The nanobody covered a patch of holo-[acyl-carrier-protein] synthase from Mycoplasmatota where helices meet loops, and where aromatic and aliphatic side chains lie among charged and polar ones. Nothing was measured at the bench: all structures and effects on binding were computed.

Target sequence: MKIGVDITSISRFKQLTPGFEKRFCHIDELKRLETQVDKAHYLASLWAIKEALFKADNSLCFFDQINIQKNNGLWVYKDWKISTSNEQDLIVAFVATDKE

Starting nanobody, numbered sequentially along the chain: EVQLLESGGGLVQPGGSLRLSCAASGFTLEYISISWVRQAPGKGPEWVSGINVFDDRAYYADSVKGRFTISRDNSKNTLYLQMNSLRAEDTAVYYCAKPYDLNDLTNFEYRGQGTLVTVSS

Predicted complex (target, then binder):
Amino acid sequence: MKIGVDITSISRFKQLTPGFEKRFCHIDELKRLETQVDKAHYLASLWAIKEALFKADNSLCFFDQINIQKNNGLWVYKDWKISTSNEQDLIVAFVATDKE
Amino acid sequence: EVQLLESGGGLVQPGGSLRLSCAASGFTLEYISISWVRQAPGKGPEWVSGINVFDDRAYYADSVKGRFTISRDNSKNTLYLQMNSLRAEDTAVYYCAKPYDLNDLTNFEYRGQGTLVTVSS
């Protein structure tokens, strides 16, 4: 079983240098970003999830090639179990997989 | 409009060296994670090496680690692969590429036409 956790601040993503999101977002995530009501929260969620994934498995090192989706309110990436929580300005992501 | 053009392939004896180049046009290599992918005759594609866009950290497949070096010259918008200590199993067409999805070598956002490397006595 591999596990990873990351915490970040949402405010870190409120005034990004233009184009910075392209460095960690998949092209499909960039398309979905256009329709997000709270763009900073969405970007912070993606960052925390991808950092957690990288901590769990260092081969997951090219964030712009990782497409995190949300189906029926749940974060989805391949066979990973993904959960996020936020309080005020902080967001935490936890990821787990049974794969070795 | 968008193009990746590989060059530098050729015939080399085992133990020899080659340097591959990949010139990009229509987009900026500095702002993406970019990889070398190879395909041997009759086999599926194999990821060889890549550069992470965040910190320019280089990553390598175990089969080439210590022998190959990936680098990027942003002023020339060009990616390189220095291949040393070449072996017969390194024979393949080498592509510079950006897969849409990590670890999925069947679908690419960008890929060149490739350059052939043949390692043979």
């Amino acid at each position: 079983m591999k596990i990873g956790v990351d915490i970040t601040s949402i405010s870190r993503f409120k005034q990004l240098t233009p184009g910075f999101e392209k460095r960690f977002c998949h092209i499909d995530e960039l398309k979905r970003l256009e329709t997000q009501v709270d763009k900073a929260h969405y970007l912070a969620s993606l960052w925390a999830i991808k950092e957690a994934l990288f901590k769990a498995d260092n081969s997951l090192c090219f964030f712009d090639q990782i497409n995190i989706q949300k189906n029926n309110g749940l974060w989805v990436y391949k066979d990973w179990k993904i959960s996020t929580s936020n309080e005020q300005d902080l967001i935490v992501a936890f990821v787990a997989t049974d794969k070795e | 409009e968008v193009q990746l053009l590989e060059s530098g392939g050729g015939l080399v004896q085992p133990g020899g060296s080659l340097r591959l180049s990949c010139a990009a046009s229509g987009f900026t290599l500095e702002y993406i994670s970019i990889s070398w992918v190879r395909q041997a005759p009759g086999k599926g594609p194999e990821w060889v090496s890549g550069i992470n866009v965040f910190d320019d950290r280089a990553y390598y497949a175990d089969s080439v680690k210590g022998r190959f070096t990936i680098s990027r010259d942003n002023s020339k918008n060009t990616l390189y692969l220095q291949m040393n200590s070449l072996r017969a199993e390194d024979t393949a067409v080498y592509y510079c590429a950006k897969p849409y999805d990590l670890n999925d070598l069947t679908n690419f956002e960008y890929r060149g036409q490739g350059t052939l490397v043949t390692v043979s006595s």

In the starting model, CDR1 lay against the target's Phe62 and Asp64. CDR2 reached from that loop to the helical surface around Arg23, while CDR3 spanned from the target's His26 to its Leu60, Ile66 and Lys78.

## Round 1: S35M

S35M, in CDR1, was predicted to weaken binding greatly, and the starting design remained the current lead. Ser35 had only grazed the target's Phe62, and with methionine the complex could not be modelled reliably. The longer side chain may have lacked room.

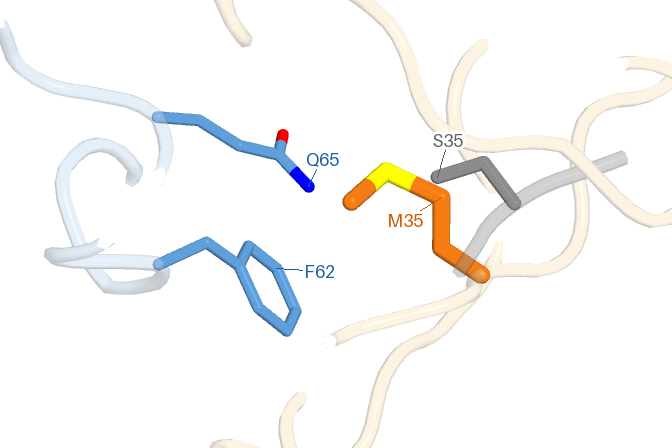
S35M is shown near the target's Phe62 and Gln65, with the old side chain gray, the new one orange and target residues blue. In every panel, a dashed line is a polar contact in that particular model; a bond that most other predictions lack is treated as absent in the text.

## Round 2: L102V

L102V, in CDR3, was predicted to strengthen binding and was carried forward. Valine kept leucine's packing against the target's Leu60, Phe62 and Ile66 and its backbone hydrogen bond with Gln65, but lost packing on Gln65 and a backbone bond to Lys78.

Elsewhere, the binder's Asp101 and Val53 gained hydrogen bonds to the target's Tyr77 and Arg23, respectively, while the binder's Phe54 lost some packing. The shorter hydrophobic side chain may have let the loops settle differently.

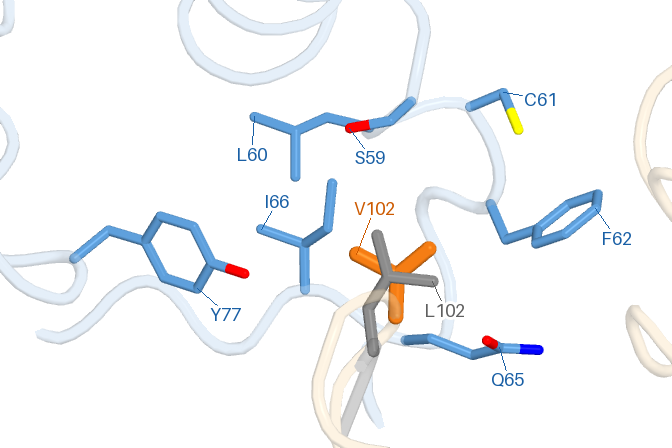
L102V is shown with the target's Leu60, Phe62, Gln65 and Ile66.

## Round 3: Y100K

The CDR3 substitution Y100K weakened predicted binding and was dropped. Lysine preserved the backbone hydrogen bond to the target's His26, but lost tyrosine's packing on that residue and its hydrogen bond to Asp28. A positive charge was apparently no replacement for the ring and hydroxyl, even near an aspartate.

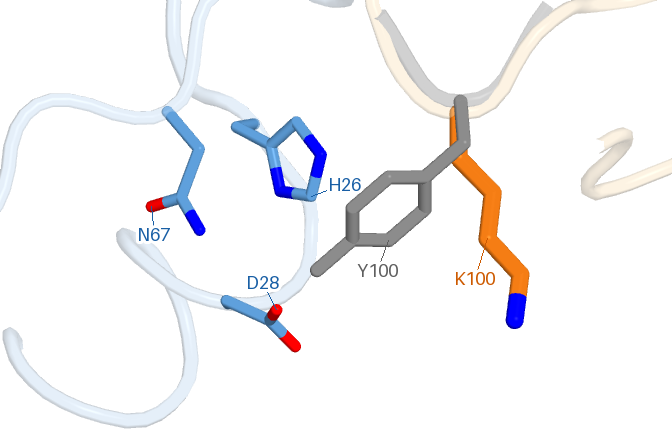
Y100K is shown with the target's His26, Asp28 and Asn67.

## Round 4: D101E

Predicted binding was essentially unchanged by D101E in CDR3, so aspartate stayed. Both acids hydrogen-bonded to the target's Tyr77 and formed a salt bridge with Lys78. The longer glutamate added packing on Lys78 to no evident benefit, suggesting that the shared carboxylate mattered more than reach.

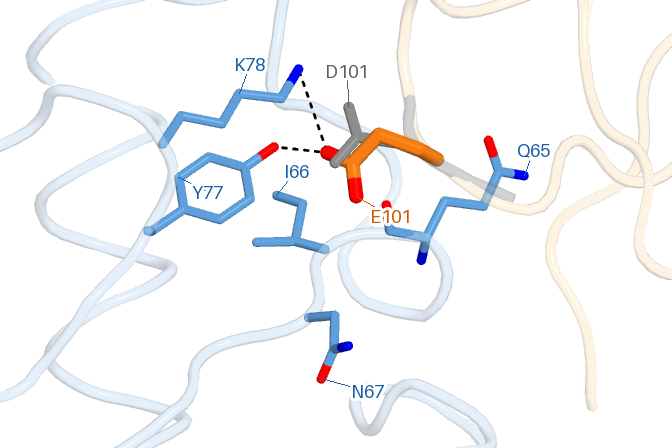
D101E is shown beside the target's Tyr77 and Lys78.

## Round 5: V102E

V102E was predicted to weaken binding sharply, and valine was retained. Glutamate kept the backbone bond with the target's Gln65 and still touched Leu60 and Phe62, but lost Ile66. The binder's Ser33 and Asp101 also each lost a hydrogen bond. Placing a charge among hydrophobic side chains probably cost it favorable contact with water.

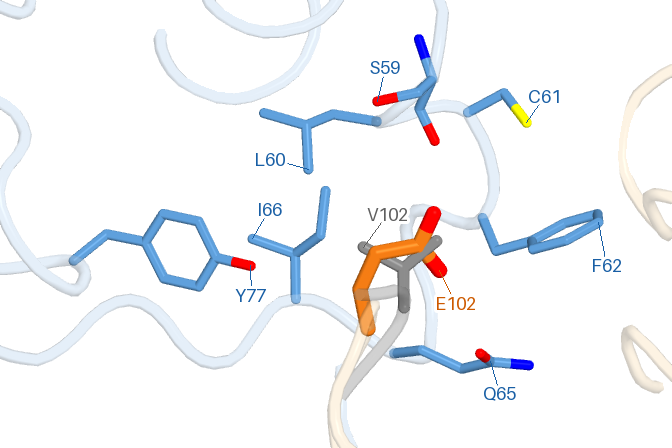
V102E is shown among the target's Leu60, Phe62, Gln65 and Ile66.

## Round 6: G50S

In CDR2, G50S weakened modelled binding and was set aside. Serine packed against the target's Phe62, which glycine had hardly reached. However, the binder's framework Trp47 lost its own contact with that ring, and Val102 lost the target's Leu60. The new contact seems to have displaced more useful ones.

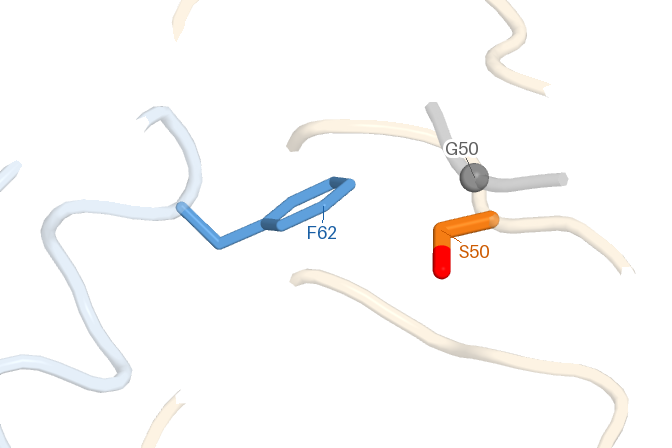
G50S is shown next to the target's Phe62.

## Round 7: F54I

F54I, also in CDR2, strengthened predicted binding and entered the current lead. Phenylalanine had rested against the target's Phe20 and Trp47. Isoleucine kept the latter and exchanged Phe20 for Arg23 and Phe63. A compact, branched side chain may fit this largely aromatic patch better than another ring.

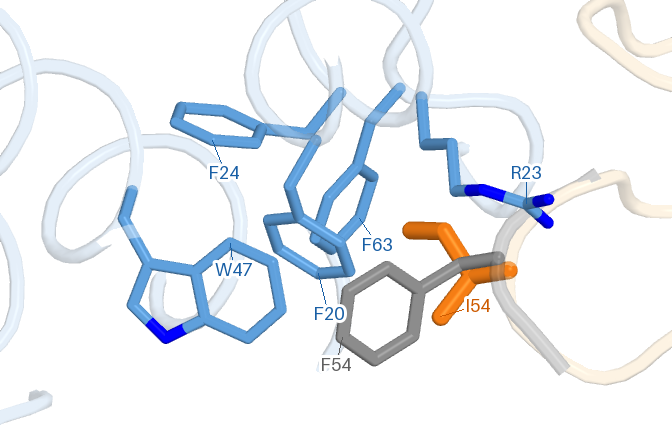
F54I is shown with the target's Phe20, Arg23, Trp47 and Phe63.

## Round 8: V53G

The neighboring substitution V53G was predicted to strengthen binding and was kept. Glycine gave up valine's packing on the target's Arg23 but preserved the backbone hydrogen bond to it. The binder's Tyr31 now packed on that arginine, and Ile54 reached the target's Phe24. Removing a side chain plausibly let the surrounding residues approach more closely.

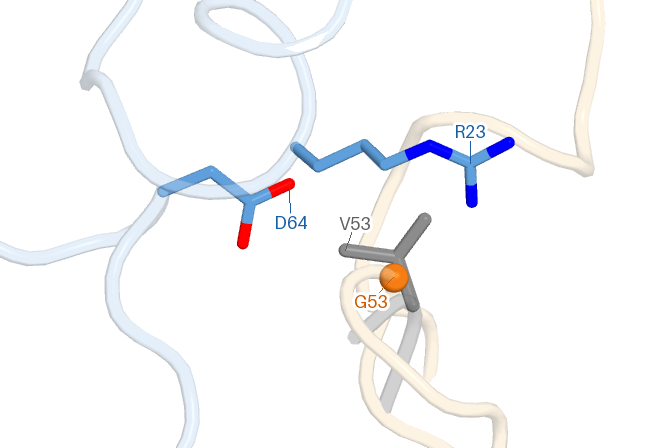
V53G is shown near the target's Arg23 and Asp64.

## Round 9: V102P

With V102P, predicted binding weakened greatly, so the current lead stood. Proline touched only the target's Gln65, losing valine's packing on Leu60, Phe62 and Ile66. The backbone hydrogen bond with Gln65 also disappeared. Proline has no amide hydrogen to donate and restricts backbone shape, either of which could have disrupted this part of CDR3.

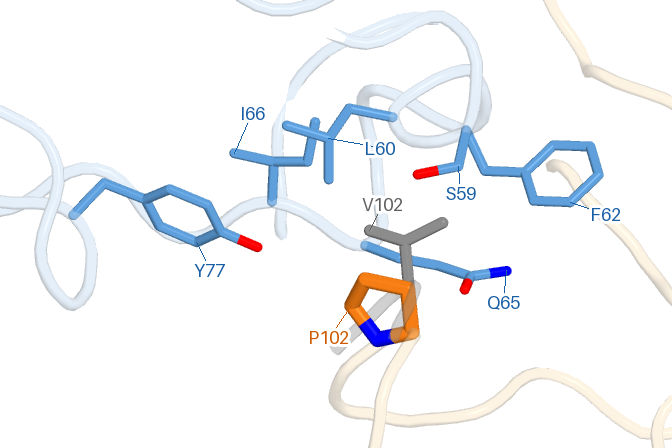
V102P is shown with the target's Leu60, Phe62, Gln65 and Ile66.

## Round 10: E30A

E30A, in CDR1, made little difference to predicted binding and was not adopted. Glutamate had packed on the target's Arg23 and formed a salt bridge with it, whereas alanine made no lasting contact. That bridge may have contributed little, as often happens when water competes for the charges.

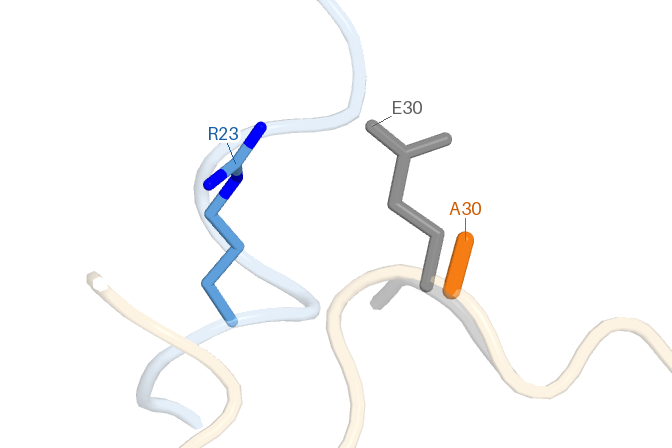
E30A is shown beside the target's Arg23.

## Round 11: P99L

P99L was predicted to weaken binding, and CDR3 kept its proline. Leucine packed against the target's Gln65, which proline had only brushed. Yet the binder's Lys98 and Glu30 lost their salt bridges to the target's Asp64 and Arg23, and Ile54 lost the target's Phe24. Proline's value may have lain in shaping the loop.

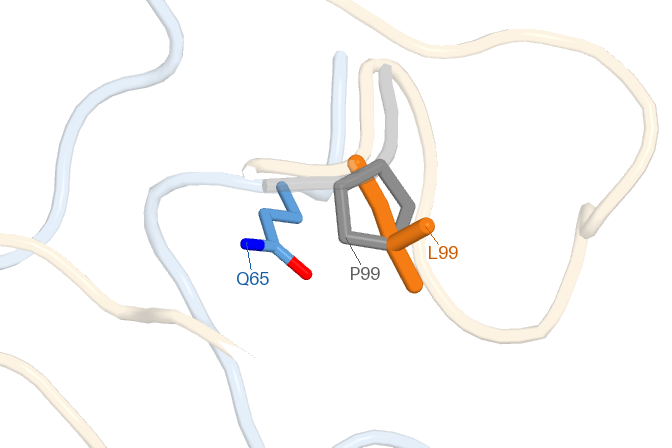
P99L is shown next to the target's Gln65.

## Round 12: I51L

Modelled binding held steady with I51L in CDR2, and isoleucine remained. Both isomers made only glancing contact with the target's Phe62, so moving the side chain's branch point probably changed little at the interface.

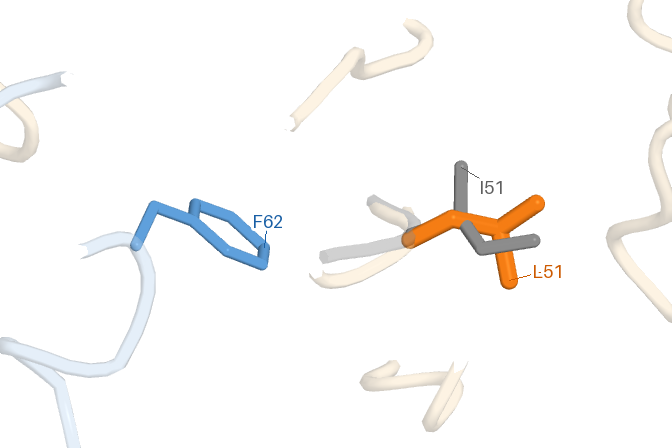
I51L is shown near the target's Phe62.

## Round 13: I54V

I54V left predicted binding about the same and was not carried forward. Valine retained packing on the target's Arg23, Phe24 and Trp47 but no longer reached Phe63. The smaller branched side chain apparently filled enough of the patch.

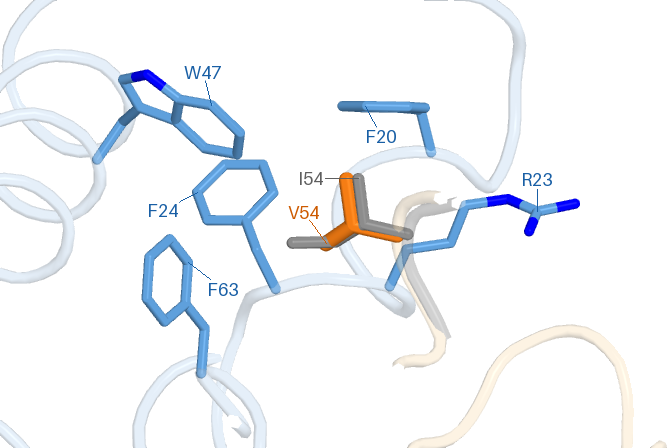
I54V is shown with the target's Arg23, Phe24, Trp47 and Phe63.

## Round 14: I51W

I51W had no clear effect on predicted binding, leaving the current lead in place. Despite its bulk, tryptophan scarcely met the target's Phe62, just like isoleucine, which suggests that this side chain pointed away from the interface. A new hydrogen bond from the binder's Tyr100 to the target's Asn67 brought no apparent gain.

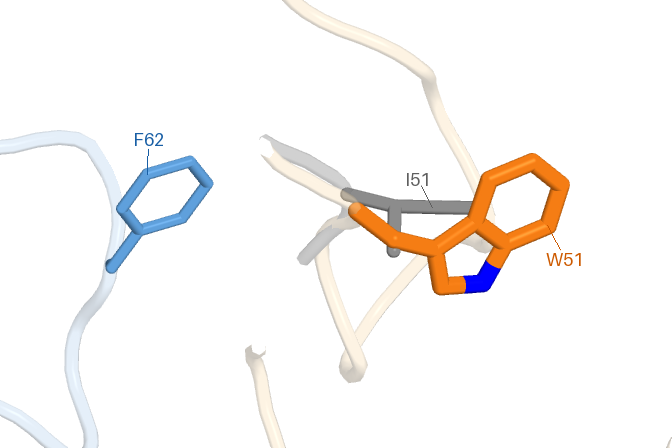
I51W is shown with the target's Phe62.

## Round 15: N52Y

The CDR2 substitution N52Y was predicted to weaken binding and was discarded. Tyrosine kept asparagine's contact with the target's Phe62 and added Cys61, but the binder's Ile54 lost the target's Phe24 and Phe63. The large ring may have pushed the loop out of its close fit.

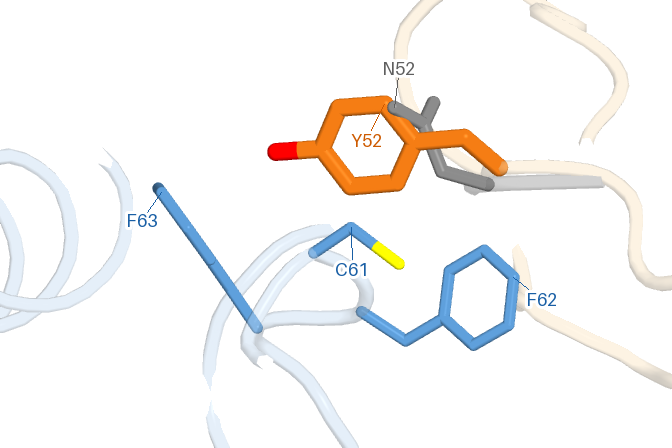
N52Y is shown beside the target's Cys61, Phe62 and Phe63.

## Round 16: Y59V

Y59V, in CDR2, was roughly neutral for predicted binding, so tyrosine stayed. Its ring had covered the target's Cys61 and Phe62, while valine touched only Phe62. The cysteine contact therefore appeared dispensable.

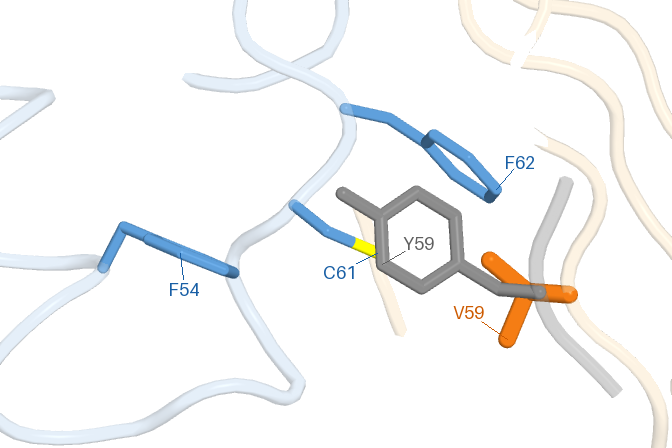
Y59V is shown with the target's Phe54, Cys61 and Phe62.

## Round 17: G50V

G50V weakened predicted binding severely and was rejected. Glycine had sat just within reach of the target's Phe62, and valine yielded no dependable bound structure. Together with the milder setback from serine, this suggested a space too tight for a side chain.

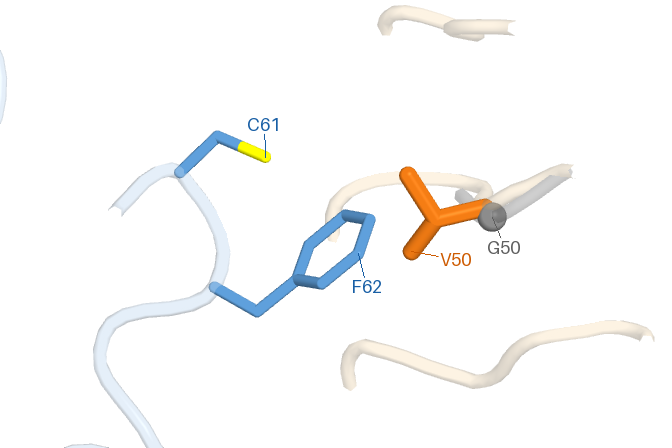
G50V is shown laid onto the earlier design's pose, near the target's Cys61 and Phe62.

## The resulting design

The best design overall carried L102V, F54I and V53G, and was predicted to bind far more strongly than the starting nanobody.

Final sequence: EVQLLESGGGLVQPGGSLRLSCAASGFTLEYISISWVRQAPGKGPEWVSGINGIDDRAYYADSVKGRFTISRDNSKNTLYLQMNSLRAEDTAVYYCAKPYDVNDLTNFEYRGQGTLVTVSS

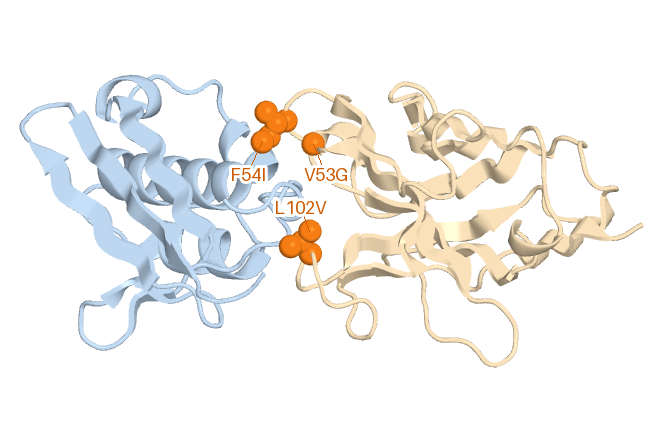
The final complex is shown with the target pale blue, the binder pale orange and the side chains that differ from the start as orange spheres.

The predictions favored a binder that surrounds the target's Phe62 without crowding it, here using Ser33, Trp47, Asn52, Tyr59 and Val102. Binder position 102 did best with a compact hydrophobic residue whose backbone could pair with the target's Gln65. Against the helical surface, the preference was for glycine at 53 and isoleucine or valine at 54.

Polar contacts completed the modelled interface. The binder's Tyr100 engaged the target's His26 and Asp28, and either acid at 101 served for Tyr77 and Lys78. The binder's Ser33 and Lys98, neither of which was varied, held the target's Asp64.

Binder positions 30, 51 and 59 tolerated the substitutions tried. The predictions argued against added bulk at 35, 50 and 52, leucine in place of Pro99, lysine in place of Tyr100, and a negative charge or proline at 102.